# Design review of an antibody Fv against a Salmonella regulator

The starting design was an antibody Fv modelled against a largely helical surface of a Salmonella regulator protein. None of these binders was made or assayed, so all structures and binding effects are predictions.

Target sequence: MGESIITNIISIIRERQSADNAPVKIRDIADAAGLSIYQVRSYLEQLRAVGVLEKVNAGKGAPGLWRLL

Starting design: VH: EVQLVQSGAEVKKPGASVKVSCKASGYTSNDYAMHWVRQAPGQGLEWIGGILPVVDIKYYRRKFQGRVTMTADTSTSTVYMELSSLRSEDTAVYYCARQPIPLDDIVRGIVYWGQGTLVTVSS VL: DVQVTQSPSSLSASVGDRVTITCRSSQSLSDDDDYDFLSWYLHKPGKAPQLLIYDASSRASGVPDRFSGSGSGTDFTLTISSLQPEDFATYYCLQVYGNTQTFGQGTKVEIK

Structure prediction before any mutation:
Amino acid sequence: MGESIITNIISIIRERQSADNAPVKIRDIADAAGLSIYQVRSYLEQLRAVGVLEKVNAGKGAPGLWRLL
Amino acid sequence: EVQLVQSGAEVKKPGASVKVSCKASGYTSNDYAMHWVRQAPGQGLEWIGGILPVVDIKYYRRKFQGRVTMTADTSTSTVYMELSSLRSEDTAVYYCARQPIPLDDIVRGIVYWGQGTLVTVSS
Amino acid sequence: DVQVTQSPSSLSASVGDRVTITCRSSQSLSDDDDYDFLSWYLHKPGKAPQLLIYDASSRASGVPDRFSGSGSGTDFTLTISSLQPEDFATYYCLQVYGNTQTFGQGTKVEIK
């Protein structure tokens, strides 16, 4: 993607969320974006802070789950 | 290194509007949040709102909802804040402040600040 | 909006003193992944604010080791381990939980 990592991540989440109608695992986002979990986490937290995404609480130790709002 | 240069000081009458610009130079990734913060004389810092230009998301403190509009022109690397229905208590120094989203080191704070723009609202 | 309150509003200290400033939030700023959505800023007259600490305890680039942040949940602390003359400033916490942000009212640190 030549424009923005933010735009790429949103597109990945949108596609996965539309297919399964379910929150998306951080590992699946990272794999699809070609980024490490640490790199993707930074972007996901920023998007959560501005109200684009929500973090679905799956309990302590569970994988991070993310959903477009 | 990013530098933020704001437009010059403004003197306005109550009821008018003001539009402050903030131009970025240097490295300018599209992945950033731009914030606006003000400080009235003798007061602390007050966050007004922010914009995430790449997805055109704007978020304002409730106090300013309806009076503030933030916009971005990516072709000129400039963001704007317009505050309407000005009152004397809107007299303040207004800062634009940029929050980058770097790939390697995560800094979730506001790192780059403009020089500030004094807006004076007086009769 | 989430409210944050700093204590004290002002303090005087000597060079070399340990200084502690607290910030309390009206609701938790922590999530299940141990992220703490609180930052600390330094502001000197005539200058733009400067980021000191993000994520409650992470020091921003170029910030001296004498500055440290701690805390979680609703209670957070900025510590200056050995106050220097250049540390005379007003310090602010900023909550960054949710989609609005709130500065504390500030703590003015004066050097005796």

Numbering is sequential along each chain. Binder residues are marked heavy or light, and all others belong to the target.

The heavy chain supplied most of the hydrophobic contact. In CDR-H2, heavy L52, V54 and V55 covered a patch formed by target S4, I6 and I10, while heavy I57 and Y59 met target V52 and V50. Heavy I101 and L103 in CDR-H3 lay against target Y43, and heavy D31 in CDR-H1 hydrogen-bonded to target S4. CDR-L1 faced a charged patch, where light D31 and D33 formed salt bridges with target K55, and light D31 also lay near target E45.

## Light D31Y

Light D31Y, in CDR-L1, was predicted to strengthen binding greatly. The tyrosine only grazed target A58, giving up both the aspartate's salt bridge to K55 and its repulsion with E45. Elsewhere, heavy Q99 and R108 gained contact with target V50 and A49, while light D33 lost its salt bridge and light D34 approached target E45. The benefit may have come from a less acidic loop or a resettled interface, since the ring itself touched so little. This variant became the best design so far.

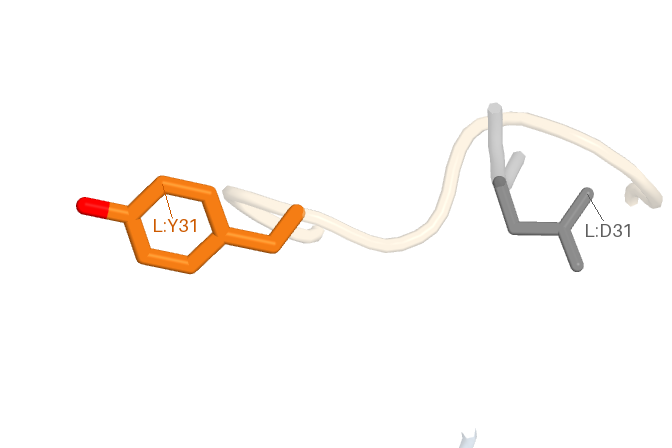
Light D31Y, with the old side chain gray and the new one orange; target residues, blue in close-ups, are too distant to appear here. Only one of the repeated predictions is pictured each time, with dashes for its possible hydrogen bonds; the text goes by what most predictions agree on, which may be fewer bonds.

## Heavy V54I

Heavy V54I was predicted to be harmless but no help, and was not kept. In CDR-H2, valine had rested on target S4 and I6, whereas isoleucine only brushed these and T7. Heavy V55 gained a backbone hydrogen bond to target R14 as heavy D31 lost contacts, possibly an even trade.

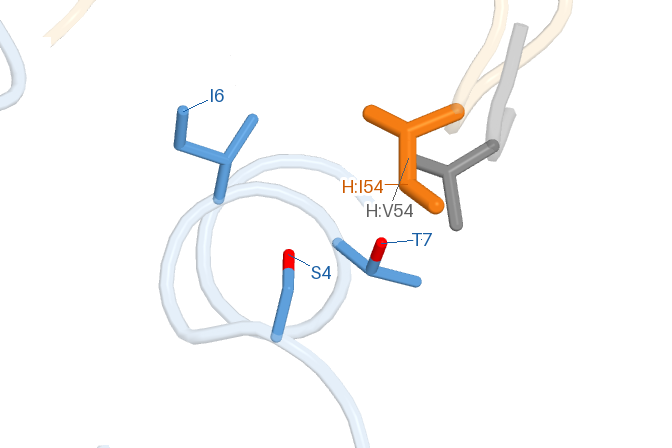
Heavy V54I beside target S4, I6 and T7.

## Light N99T

With light N99T, the design ranked far worse. The CDR-L3 asparagine had lain against target L69. Threonine branches closer to the backbone and may have fitted the loop poorly, but the variant could not be placed reliably enough to tell.

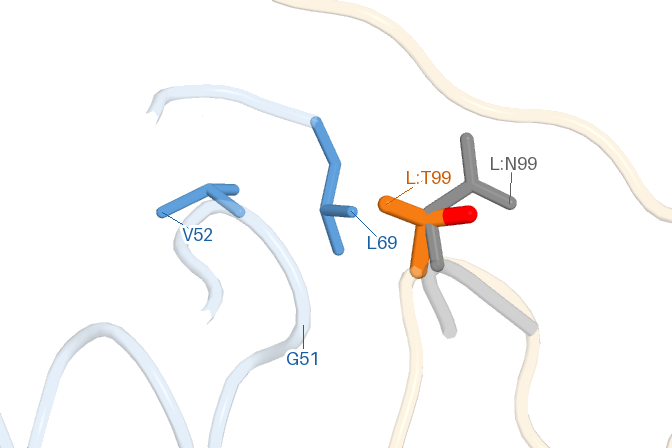
Light N99T with target G51, V52 and L69.

## Light Y35R

Light Y35R was expected to reduce affinity. This CDR-L1 tyrosine had leaned on target E45, and arginine formed a salt bridge there instead. Heavy D31 also lost contacts with target S4 and I5. Charged groups must shed water to pair, so the bridge may have been worth less than the ring's packing.

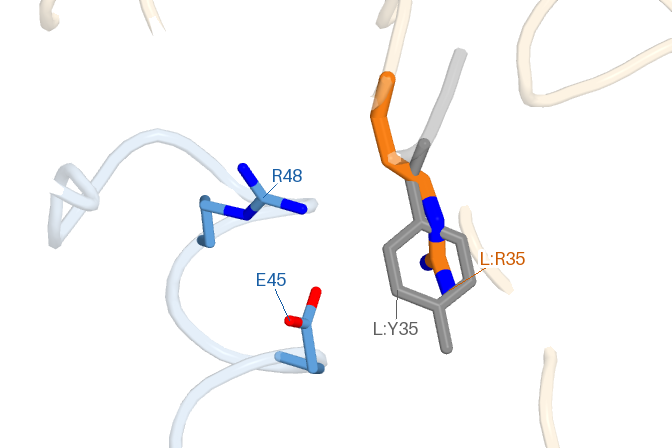
Light Y35R near target E45 and R48.

## Light G98V

Light G98V gave a much poorer predicted binder. The CDR-L3 glycine had skimmed target G51 and L69, while valine just reached A49. Heavy V54, V55 and Q99 each lost a contact, suggesting that bulk here disturbed the seating of the whole Fv.

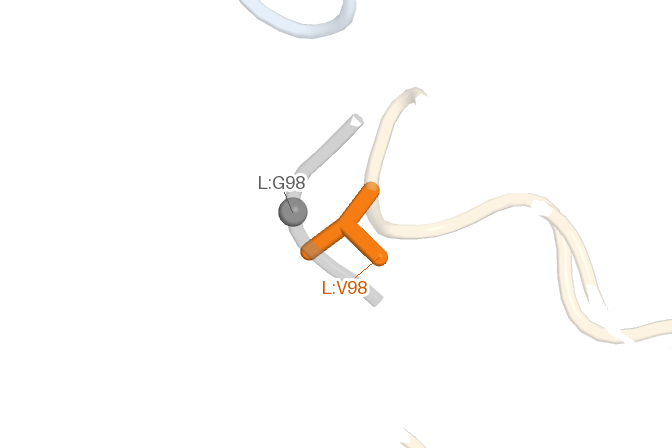
Light G98V, with no target residue near enough to draw.

## Heavy I101Y

Heavy I101Y was predicted to be very harmful. From CDR-H3, isoleucine had nestled among target I6, Y43, Q46, L47 and V50, with its backbone hydrogen-bonded to Y43. The variant had no dependable pose, but tyrosine was plausibly too large for this mostly hydrophobic pocket.

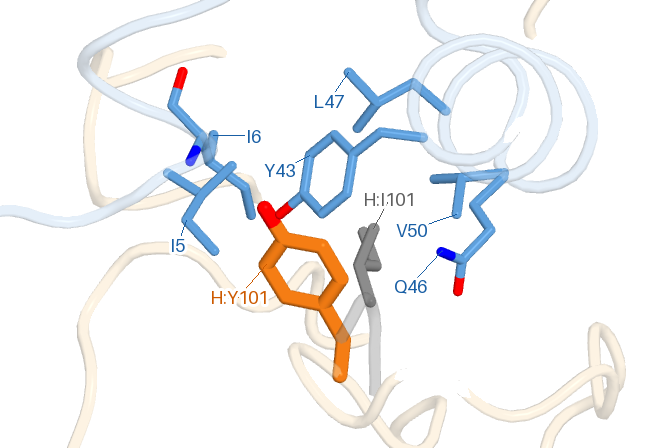
Heavy I101Y among target I5, I6, Y43, Q46, L47 and V50.

## Light G98Q

Light G98Q ranked far worse than the best design so far. Glutamine exchanged glycine's faint contacts for equally faint ones with target R48 and A49, and heavy Q99 again left target V50. With both polar and nonpolar replacements disfavored, CDR-L3 probably needed glycine's small size or backbone freedom.

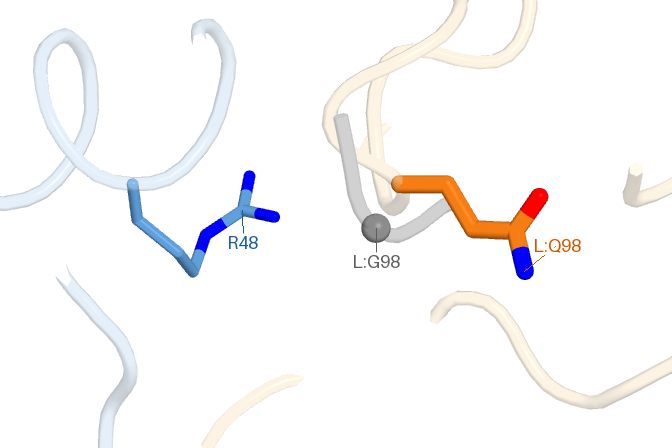
Light G98Q next to target R48.

## Heavy L103G

Heavy L103G was expected to reduce affinity sharply. The leucine had covered target I5 and Y43, and no trustworthy placement emerged for the variant. Glycine removed that hydrophobic side chain and may also have loosened CDR-H3.

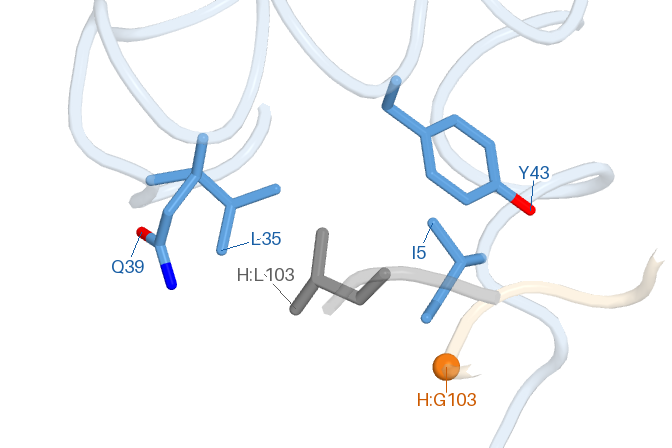
Heavy L103G with target I5, L35, Q39 and Y43.

## Light N99D

Light N99D was predicted to weaken binding greatly. Aspartate lost the asparagine's contact with target L69 and found no lasting partner, while heavy Q99 and I101 parted from target V50 and I6, respectively. Since neither threonine nor the similarly shaped aspartate served, the neutral amide itself may have mattered.

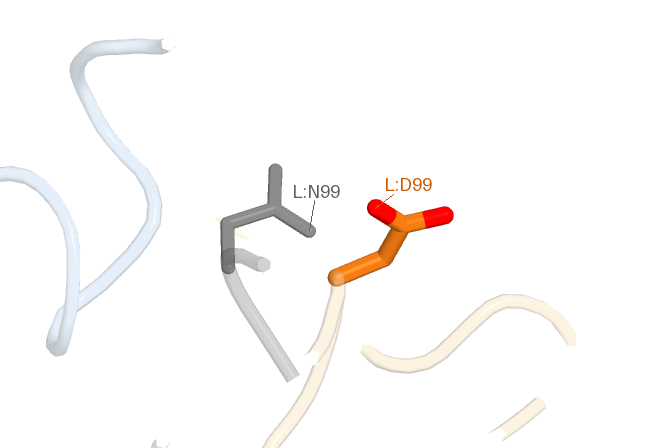
Light N99D, with no target residue in drawing range.

## Light V96S

The light V96S variant ranked worse. In CDR-L3, valine had sat against target A49, but serine made no consistent contact. A new backbone hydrogen bond from light Y97 to target R48 apparently did not make up for the lost nonpolar packing.

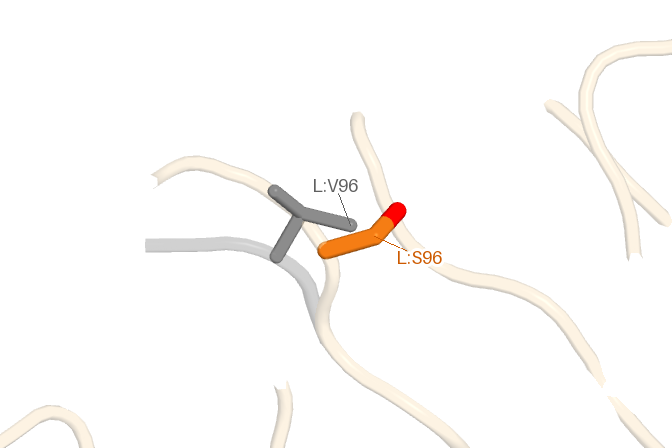
Light V96S, with no target residue close enough to show.

## Heavy Q99F

Heavy Q99F produced a far poorer predicted binder. Glutamine at the base of CDR-H3 had rested against target V50. A rigid ring may not have fitted there despite the hydrophobic partner, though the variant's pose was too uncertain to show this.

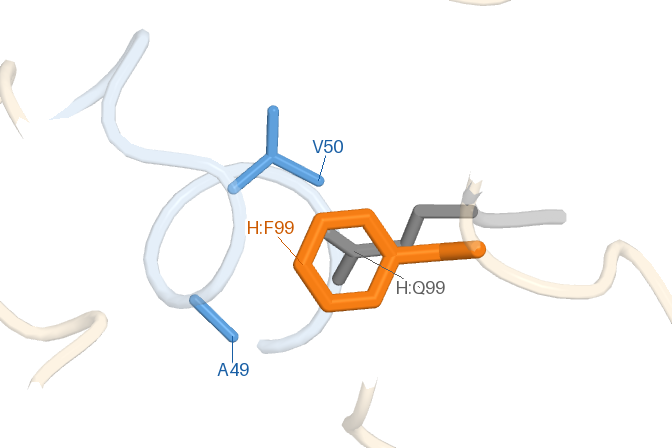
Heavy Q99F beside target A49 and V50.

## Light Y35Q

Light Y35Q was predicted to be harmful. Glutamine gave up the tyrosine's packing on target E45 and only grazed R48, and heavy D31 lost the same contacts as with arginine. Both results suggested that a broad ring suited this position better than a flexible polar chain.

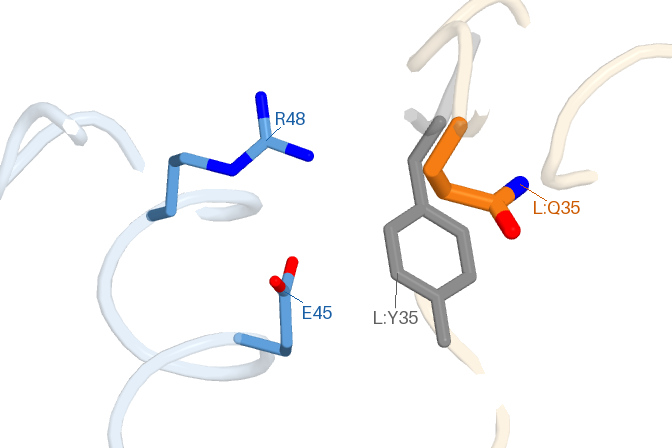
Light Y35Q near target E45 and R48.

## Light F37Y

Light F37Y was expected to reduce affinity. The CDR-L1 phenylalanine had lain over target R48 and A49. Tyrosine hydrogen-bonded to target E45 and K55 and kept contact with R48, but left A49 as the pose shifted. Accommodating the hydroxyl may have cost more in overall fit than its bonds returned.

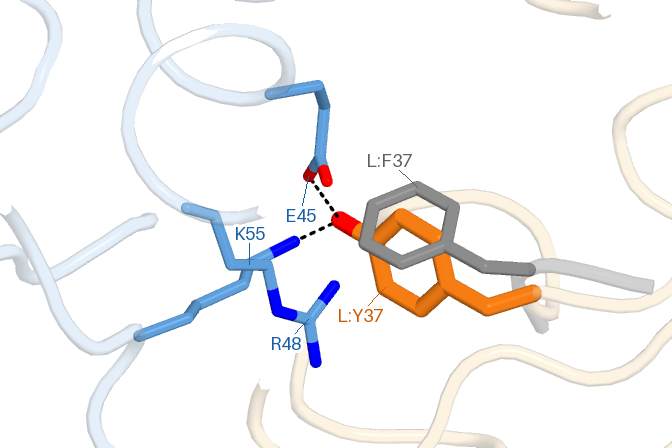
Light F37Y with target E45, R48 and K55.

## Light V96N

With light V96N, the design ranked far worse. Asparagine kept only a trace of valine's contact with target A49, and heavy A33 came away from target V50, as it had with serine. Both polar replacements pointed to a preference for nonpolar surface opposite the alanine's methyl group.

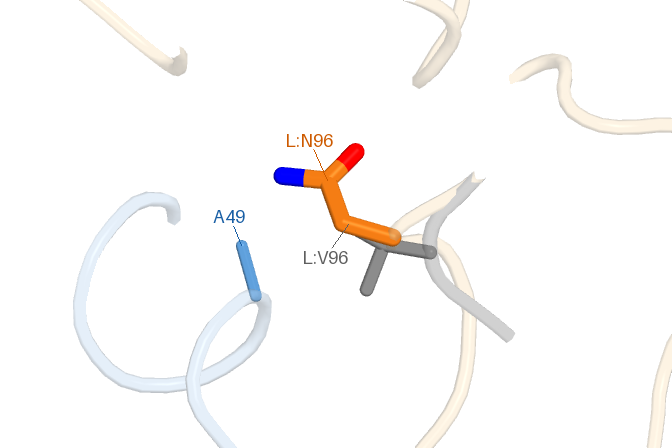
Light V96N next to target A49.

## Light A60L

Light A60L, in CDR-L2, was expected to enhance affinity. Neither alanine nor leucine made a stable target contact, so the effect was presumably indirect. Heavy I57 regained target V52, and heavy Y59 met target V50 and hydrogen-bonded to its backbone, although heavy D31 lost contacts with target S4 and I5. The contacts did not reveal how leucine might cause these shifts. The substitution joined light D31Y in the best design so far.

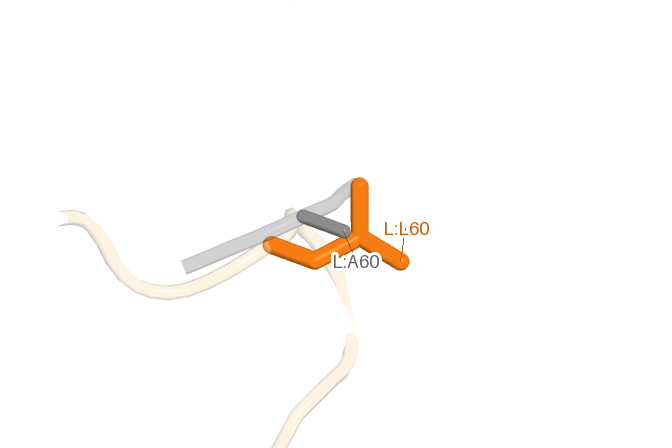
Light A60L, with no target residue near enough to draw.

## Heavy I106D

Added to that design, heavy I106D was predicted to weaken binding. The CDR-H3 isoleucine had pressed against target Q46, which aspartate scarcely reached. Heavy D105 gained a backbone hydrogen bond to target Q46, but heavy P102 lost its own, and heavy I101 and R108 lost packing. The isoleucine may have braced the loop against this helix.

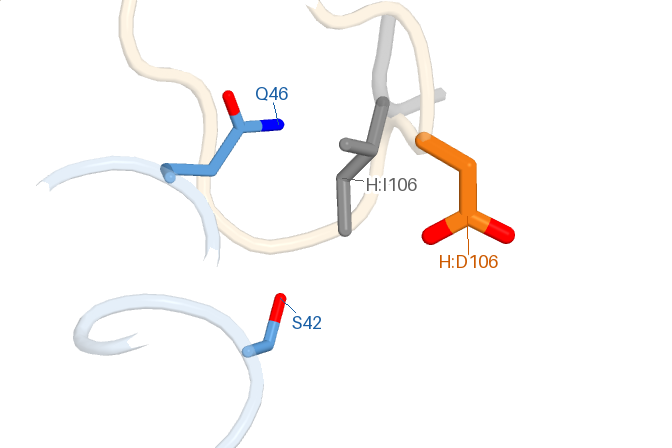
Heavy I106D beside target S42 and Q46.

## Heavy I106P

Heavy I106P ranked far worse. Proline likewise made only slight contact with target Q46, and heavy I101 and R108 again lost their packing on target Y43 and Q46, respectively. Its constrained backbone, with no new contact in compensation, may explain the larger penalty.

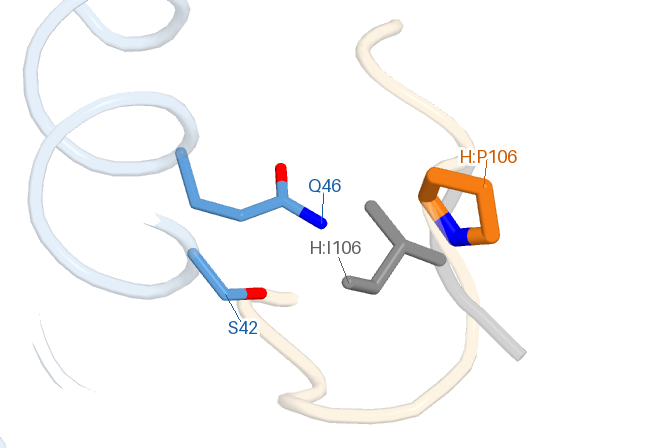
Heavy I106P beside target S42 and Q46.

## Light D31Y/A60L

The best design overall carried light D31Y/A60L. It ranked far better than the start, and its interface was predicted with confidence.

Final design: VH: EVQLVQSGAEVKKPGASVKVSCKASGYTSNDYAMHWVRQAPGQGLEWIGGILPVVDIKYYRRKFQGRVTMTADTSTSTVYMELSSLRSEDTAVYYCARQPIPLDDIVRGIVYWGQGTLVTVSS VL: DVQVTQSPSSLSASVGDRVTITCRSSQSLSYDDDYDFLSWYLHKPGKAPQLLIYDASSRLSGVPDRFSGSGSGTDFTLTISSLQPEDFATYYCLQVYGNTQTFGQGTKVEIK

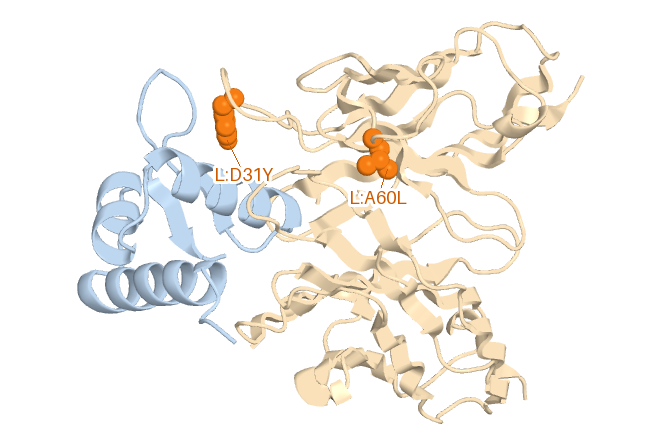
The whole final complex, with the target pale blue, the binder pale orange and the light D31Y/A60L side chains as orange spheres.

## What this target wants from a binder

The predictions favored hydrophobic cover over the target helix that bears Y43, Q46, A49 and V50. CDR-H3 carried much of it, with aliphatic side chains at heavy I101, L103 and I106, and glutamine preferred to phenylalanine at heavy Q99. CDR-H2 extended the cover to target I6, I10 and V52, and heavy V54 tolerated isoleucine.

On the light chain, the predictions favored nonpolar light V96 and F37 against target A49, an aromatic light Y35 against target E45, and the original glycine and asparagine at light G98 and N99. Both gains came from positions with little or no direct contact afterward: tyrosine in place of light D31 and leucine in place of light A60.

The changes to avoid, by these predictions, were aromatic bulk at heavy Q99 or I101, glycine, proline or charge in place of the aliphatic CDR-H3 contacts, and new salt bridges or hydrogen bonds gained at the expense of existing packing.